Nanobody edits against a Dysgonomonas DUF5018 protein

The target is a DUF5018 domain-containing protein from Dysgonomonas: MKKLIYTIFILAGCILLNNCSTPDDDIDADLALNQADKITRFRVYKNINEFYDATISHDDTTIVLSLPANMGLDKLQPEVIVSENAKVSPSSGAIQSFITPPVIYKVVAQDGTHIREYKVTVNNNLN

The starting nanobody, numbered sequentially along the chain: EVQLVESGGGLVRAGGSLRLSCAASLRSLKLVSAAMGWFRQDPGKEREFVAAIVLGIGLTSYPDSVKGRFTISKDNARNAVYLQMNNLKPEDTAVYYCAVDLLRRPGSTEYDYWGQGTQVTVSS

Predicted starting complex, target first:
């Protein structure tokens, strides 16, 4: 958890305004936490030069990816890019099976309170 | 704009090892979705792919000519990649270039930015 030095100017303003804040009121305004909780890329690689991007719907929190028929769904390593400073589980590059949809990907925003769960379906019906 | 700086080249006897480094200088770009690679070129020949890594997930690729001898690795905190070259052969002699592919477009193998190159010479 990072803390920035901000207290001197805030406390100086507080003294002049007669509402001297407790230490609990010394919120670091320079580090407002990001509330964004989105997946912005869900990609599966066949190899470094051949990869397939999913269609992502944020409104209904669904992800659909079609792979070629010759790719198995049992051990995939999706590249998952999320909002700045958010976290996703399973993590990007983690091996996952997509044989039984949906597979749930949970994004937790930097603020730790905004959460989005995506239902991921992967098929191998692409020609 | 991305600037790429290679280092670690030099002269080595056959069977020896070298470690190349490539640092990317960025101001406002995220490399998490990029790939970085190494290429080599003899004079008068086409540039040859040597190694690449997807920075976000660590997926690597090598041609058969170097597979098992060369290893690419990354340091995302420093926006850098390294090429460990073991069991070097005279045919590995070339100028080695670092490159970055920021767009990662499907069906494309083109790299957007290139370094100036570093000479590797393997003597018999």
């Amino acid at each position: 958890m990072k803390k920035l030095i901000y207290t001197i100017f805030i406390l100086a303003g507080c003294i002049l305004l007669n509402n001297c804040s407790t230490p609990d009121d010394d919120i670091d305004a320079d580090l407002a936490l990001n509330q964004a909780d989105k997946i912005t890329r869900f990609r599966v690689y066949k190899n470094i030069n051949e990869f397939y991007d999913a269609t992502i719907s944020h409104d209904d929190t669904t992800i659909v990816l079609s792979l070629p028929a010759n790719m198995g769904l049992d051990k995939l390593q999706p590249e998952v890019i999320v909002s700045e400073n958010a976290k996703v589980s399973p993590s990007s590059g983690a091996i996952q099976s997509f044989i039984t949809p949906p597979v749930i990907y949970k994004v937790v925003a930097q603020d730790g309170t905004h959460i989005r769960e995506y239902k991921v379906t992967v098929n191998n019906n692409l020609n | 704009e991305v600037q790429l700086v290679e280092s670690g080249g030099g002269l080595v006897r056959a069977g020896g090892s070298l470690r190349l480094s490539c640092a990317a200088s960025l101001r406002s770009l995220k490399l998490v979705s990029a790939a970085m690679g190494w290429f080599r070129q003899d004079p008068g020949k086409e540039r040859e792919f040597v190694a690449a890594i997807v920075l976000g997930i660590g997926l690597t690729s090598y041609p058969d000519s170097v597979k098992g001898r060369f290893t690419i690795s990354k340091d995302n905190a420093r926006n850098a990649v390294y090429l460990q070259m073991n069991n070097l052969k005279p045919e590995d002699t070339a100028v080695y270039y670092c490159a970055v592919d920021l767009l990662r477009r499907p069906g494309s193998t083109e790299y957007d930015y290139w370094g100036q190159g570093t000479q590797v010479t393997v003597s018999s």

All structures here are modelled and all binding effects are predicted from those models, with nothing measured.

Round 1. The starting nanobody is the first template, and it gets leucine in place of Val32 (CDR1) and isoleucine in place of Ser61 (CDR2). Against the template, the pair likely loses on binding by a wide margin. Val32 only grazes the target's Glu79 and Ile81, while Ser61 rests against its Ile48. The variant cannot be placed reliably. Extra bulk may be the trouble, but neither edit can be singled out, and both are dropped.

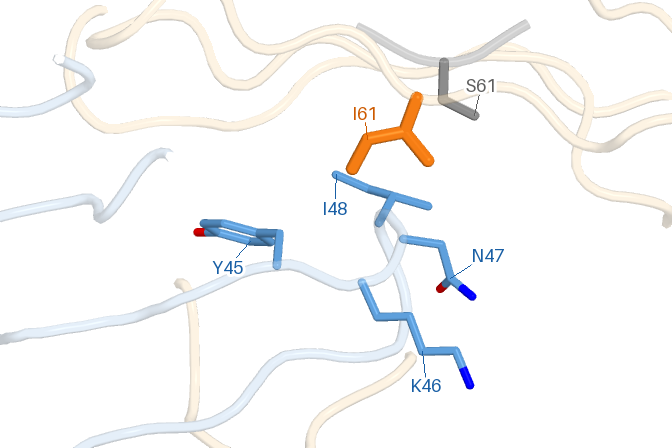
Isoleucine in place of Ser61 near the target's Tyr45, Asn47 and Ile48, with the old side chain gray, the new one orange and target residues blue. These views use one predicted model apiece and draw its polar contacts as dashes; the discussion ignores those that don't recur across predictions.

Round 2. What valine in place of Leu59 (CDR2) produces is weaker predicted binding. The leucine packs against the target's Tyr45, and with valine the model finds no convincing pose. Both side chains are hydrophobic, so the likely issue is reach, valine being a carbon shorter. Leu59 stays.

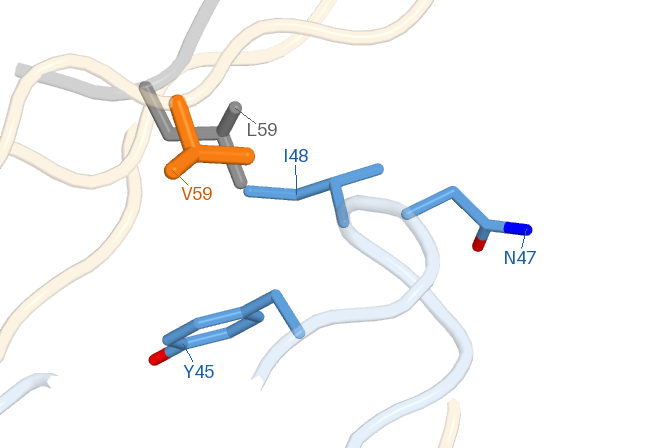
Valine in place of Leu59, with the target's Tyr45, Asn47 and Ile48.

Round 3. Predicted binding with glycine in place of Arg105 (CDR3) holds. The arginine hardly meets the target's Phe51, and glycine just brushes Phe51 and Arg43. Farther along the loop, Pro106 comes off the target's Phe51 and Thr109 off its Asn49, at no evident net cost. The arginine seems dispensable, but the template is unchanged.

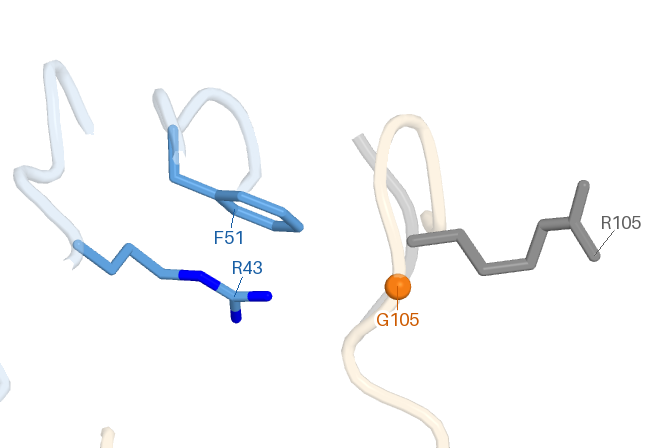
Glycine in place of Arg105, with the target's Arg43 and Phe51.

Round 4. Introduce glutamine in place of Arg104 (CDR3) and what you get is a predicted improvement in binding. The arginine packs against the target's Phe51 and hydrogen-bonds to the backbone of its Ile48. It also makes a backbone hydrogen bond with the target's Arg43, but the two positive charges sit close together. Glutamine trades these contacts for hydrogen bonds to the target's Arg41 and Tyr45. Staying polar while shedding the repulsion plausibly explains the gain, and this variant becomes the template.

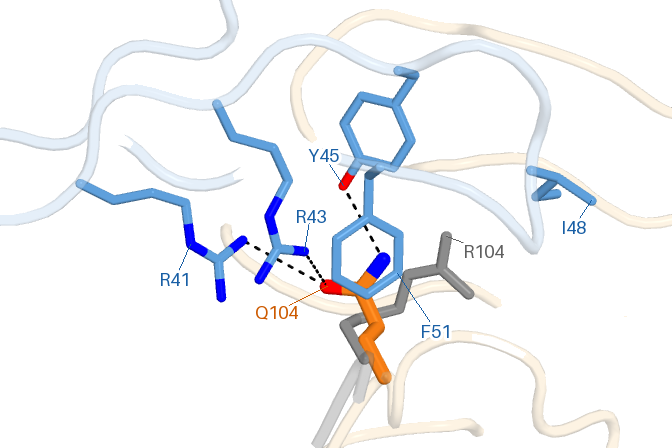
Glutamine in place of Arg104, with the target's Arg41, Arg43, Tyr45, Ile48 and Phe51.

Round 5. Against the new template, phenylalanine in place of Leu59 likely ties on binding. Leucine now lies against the target's Tyr45, Asn47 and Ile48, and the ring keeps only the first two. The binder's Ala35 and Ala52 pick up Ile48 as Val54 lets go of it. Its Ile57 gains a backbone hydrogen bond with the target's Gln77, while Gln104 loses its bond to Arg41. There seems to be room for a larger hydrophobe but no reward, so leucine remains.

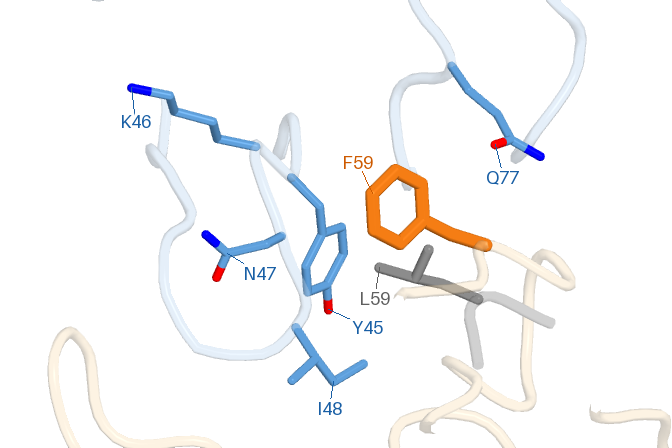
Phenylalanine in place of Leu59, with the target's Tyr45, Asn47, Ile48 and Gln77.

Round 6. What glycine in place of Leu29 (CDR1) and isoleucine in place of Pro106 (CDR3) produce together is much weaker predicted binding. In the template, Leu29 leans on the target's Glu84 and Pro106 on its Phe51. The variant has no dependable pose. Glycine removes a packing side chain, and losing proline may loosen CDR3, so either could be responsible. Neither is kept.

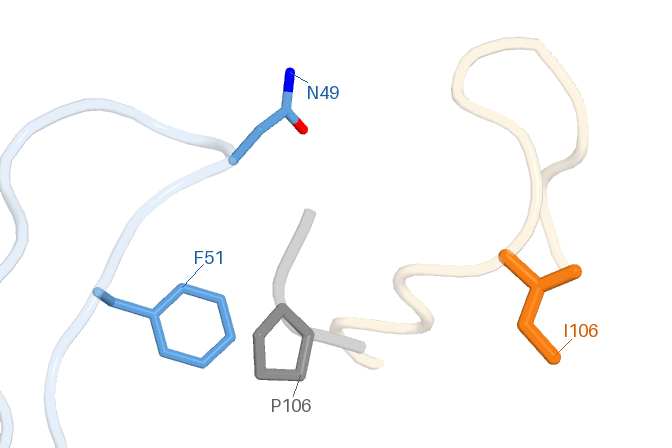
Isoleucine in place of Pro106, laid onto the template's pose beside the target's Asn49 and Phe51.

Round 7. Predicted binding with glutamate in place of Ile57 (CDR2) worsens sharply. Isoleucine nestles against the target's Tyr45, Glu79 and Gly93, whereas the glutamate variant does not settle into a trustworthy pose. Presumably the edit gives up hydrophobic packing and also brings a negative charge up to Glu79. Ile57 stays.

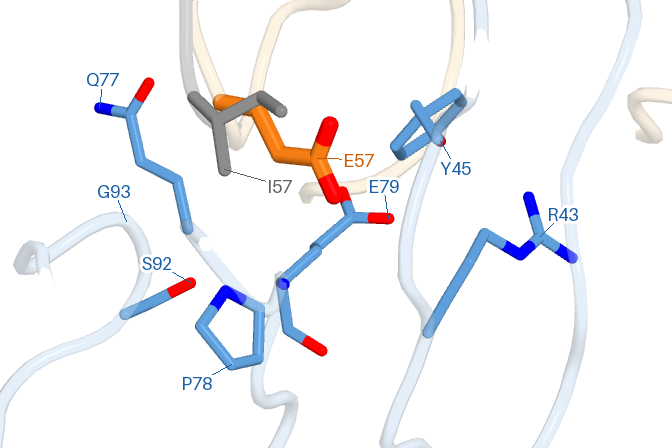
Glutamate in place of Ile57, laid onto the template's pose among the target's Tyr45, Gln77, Glu79 and Gly93.

Round 8. Introduce alanine in place of Gly56 (CDR2) and what you get is no real shift in predicted binding. Glycine makes only glancing contact with the target's Glu79 and Ser92, and the added methyl packs against Glu79. In CDR3, Leu103 gains a backbone hydrogen bond with the target's Arg43 and packs against its Tyr45, while Gln104 loses both its hydrogen bonds. The changes appear to cancel, and the template stands.

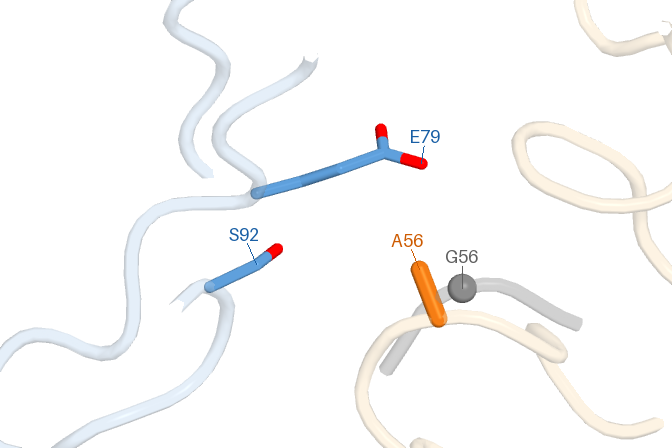
Alanine in place of Gly56, with the target's Glu79 and Ser92.

Round 9. Against the template, tyrosine in place of Ile57 likely loses heavily on binding. No credible pose emerges to replace isoleucine's fit against the target's Tyr45, Glu79 and Gly93. Tyrosine is uncharged, so repulsion cannot account for both this result and glutamate's. The site probably wants a compact aliphatic shape, and Ile57 is retained.

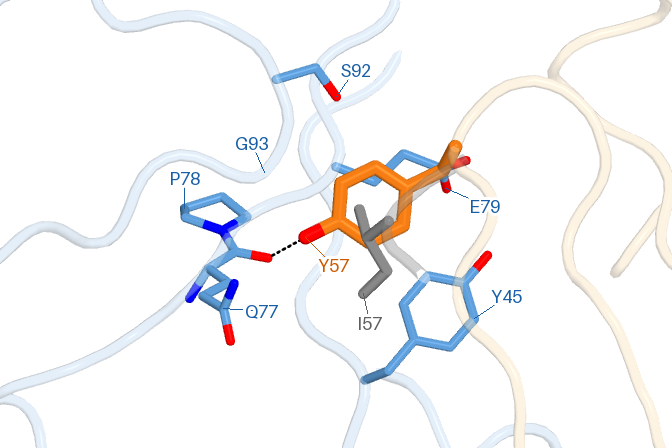
Tyrosine in place of Ile57, with the target's Tyr45, Gln77, Glu79 and Gly93.

Round 10. What valine in place of both Leu59 and Gln104 produces is weaker predicted binding. Val59 loses leucine's contacts with the target's Tyr45 and Asn47 and only skims Ile48. Val104 exchanges glutamine's hydrogen bonds to the target's Arg41 and Tyr45 for a backbone bond with Arg43 and packing against Phe51. Val59 was already unfavorable alone in round 2, so this says little about Val104. Both edits are dropped.

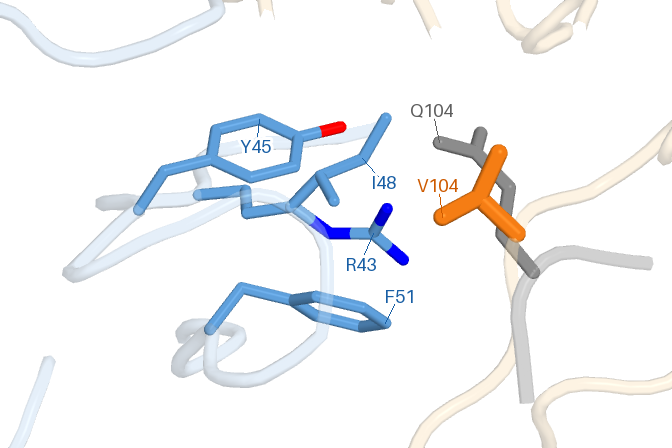
Valine in place of Gln104, with the template laid onto the variant's pose, beside the target's Arg43, Tyr45, Ile48 and Phe51.

Round 11. Predicted binding with lysine in place of Ser33 (CDR1) holds. Serine sits just within reach of the target's Arg41 and Ile81. Lysine packs against both and adds a backbone hydrogen bond with Arg41, though the binder's Ile57 slips off the target's Gly93. That loss, or the positive charge beside Arg41, may offset the added contact. The edit is not adopted.

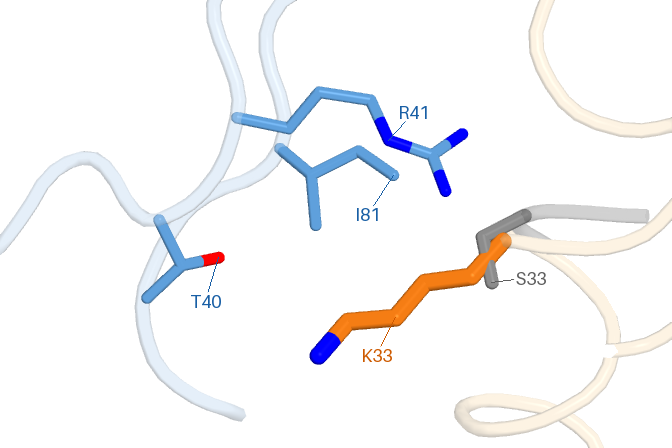
Lysine in place of Ser33, with the target's Thr40, Arg41 and Ile81.

Round 12. Introduce asparagine in place of Val54 (CDR2) and predicted binding shows little shift. Valine packs against the target's Tyr45 and Ile48, while asparagine keeps Ile48 and hydrogen-bonds to Tyr45. The binder's Ser33 bonds to the target's Arg41 as Gln104 releases it, and Gln104 gains bonds involving the backbone at the target's Arg43 and Ile48. A tyrosine offers both a ring and a hydroxyl, which may be why either residue serves. Val54 stays.

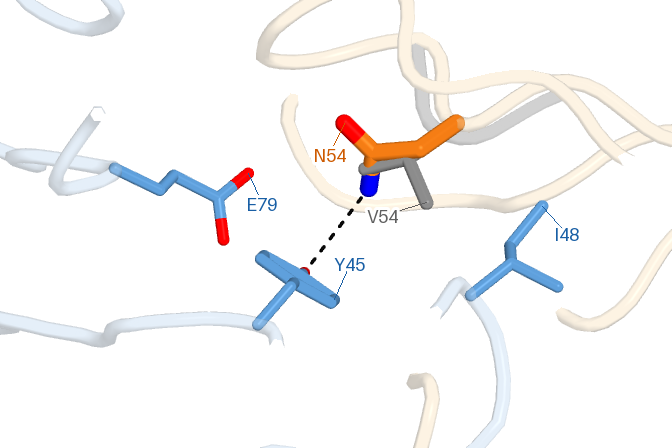
Asparagine in place of Val54, with the target's Tyr45, Ile48 and Glu79.

Round 13. Against the template, asparagine in place of Ser33 likely ties on binding. Serine's faint contacts with the target's Arg41 and Ile81 give way to packing against Ile81 alone. As with lysine, more contact here brings no clear benefit, so serine remains.

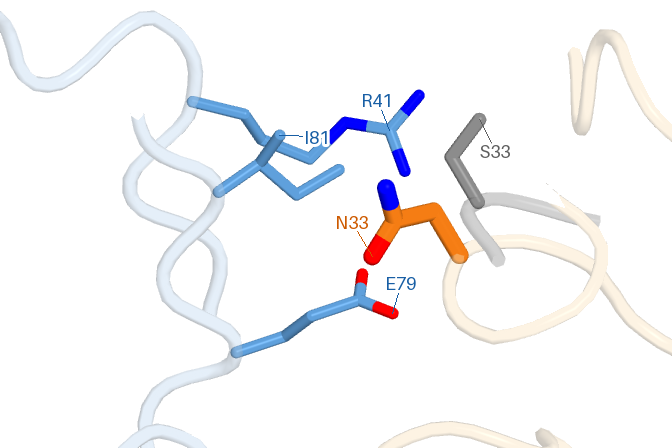
Asparagine in place of Ser33, with the target's Arg41, Glu79 and Ile81.

Round 14. What asparagine in place of Gly56 produces is much tighter predicted binding. Where glycine scarcely reaches the target, asparagine packs against its Glu79 and hydrogen-bonds to its Ser92. The binder's Leu103 makes a backbone hydrogen bond with the target's Arg43 and settles against Tyr45 and Phe51, while Gln104 gives up its bonds to Arg41 and Tyr45. Alanine caused a similar rearrangement without a gain, so the difference plausibly lies in the Ser92 bond and Leu103's extra contact with Phe51. This variant becomes the template.

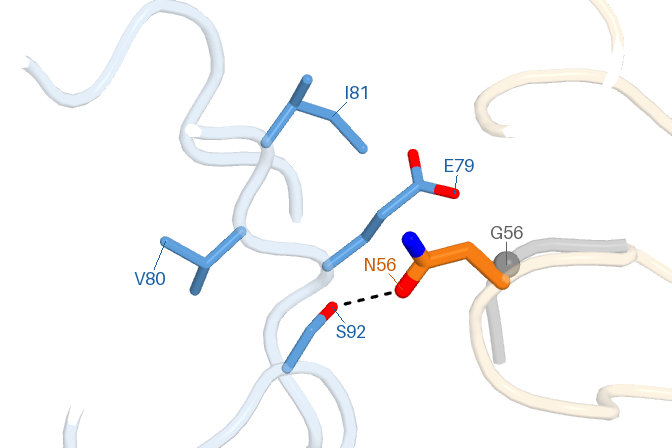
Asparagine in place of Gly56, with the target's Glu79, Ile81 and Ser92.

Round 15. Predicted binding with arginine in place of Asn56 and asparagine in place of Arg105 improves. Arg56 gives up the hydrogen bond to the target's Ser92, but packs along its Glu79, Ile81 and Ser92 and forms a salt bridge with Glu79. Position 105 stays at the fringe of the target's Phe51. Elsewhere, the binder's Leu31 and Leu59 gain packing against the target's Glu84 and Ile48 respectively, and Ile57 gains a backbone hydrogen bond with Gln77. The salt bridge is an appealing explanation, but the edits are not tested separately. Both are carried forward.

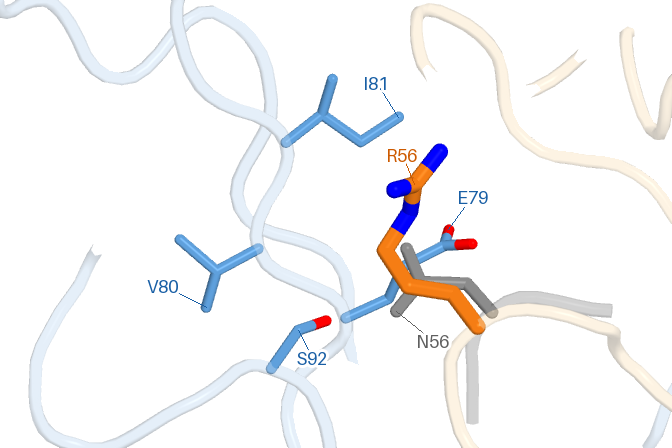
Arginine in place of Asn56, with the target's Glu79, Ile81 and Ser92.

The best design overall comes from round 15 and carries arginine in place of Gly56, glutamine in place of Arg104 and asparagine in place of Arg105. It is predicted to bind far better than the starting nanobody, with a confidently modelled interface.

Its sequence is: EVQLVESGGGLVRAGGSLRLSCAASLRSLKLVSAAMGWFRQDPGKEREFVAAIVLRIGLTSYPDSVKGRFTISKDNARNAVYLQMNNLKPEDTAVYYCAVDLLQNPGSTEYDYWGQGTQVTVSS

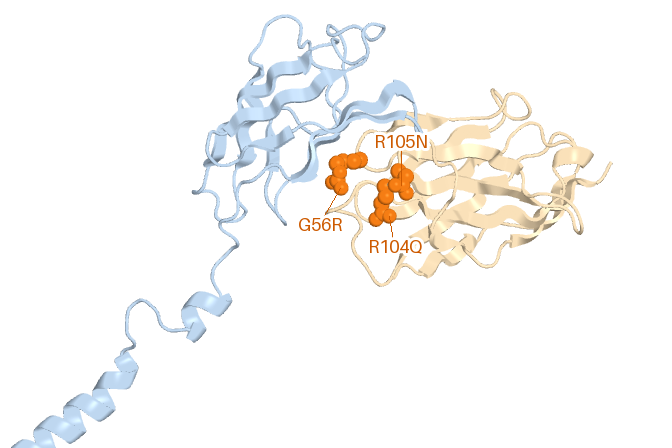
The final complex, with the target pale blue, the binder pale orange and the side chains that differ from the start as orange spheres.

For this target, the predictions favor a hydrophobic grip around its Tyr45, Ile48 and Phe51, supplied by the binder's Val54, Ile57, Leu59, Leu103 and Pro106. Isoleucine is the preferred residue of those tried at 57, and 59 suits leucine or phenylalanine. At binder position 56, they favor a polar side chain long enough to engage the target's Glu79 and Ser92: asparagine, or arginine alongside Asn105. At 104, they favor neutral glutamine, probably for the charge it removes, since its early hydrogen bonds prove expendable.

Binder positions 33, 54 and 105 tolerate the substitutions tried, although Ser33 ends up hydrogen-bonded to the target's Arg41 and Glu79. The models argue against glutamate or tyrosine at 57, valine at 59, and arginine at 104 next to the target's Arg43. They also disfavor Leu32 with Ile61 and Gly29 with Ile106, but only as pairs.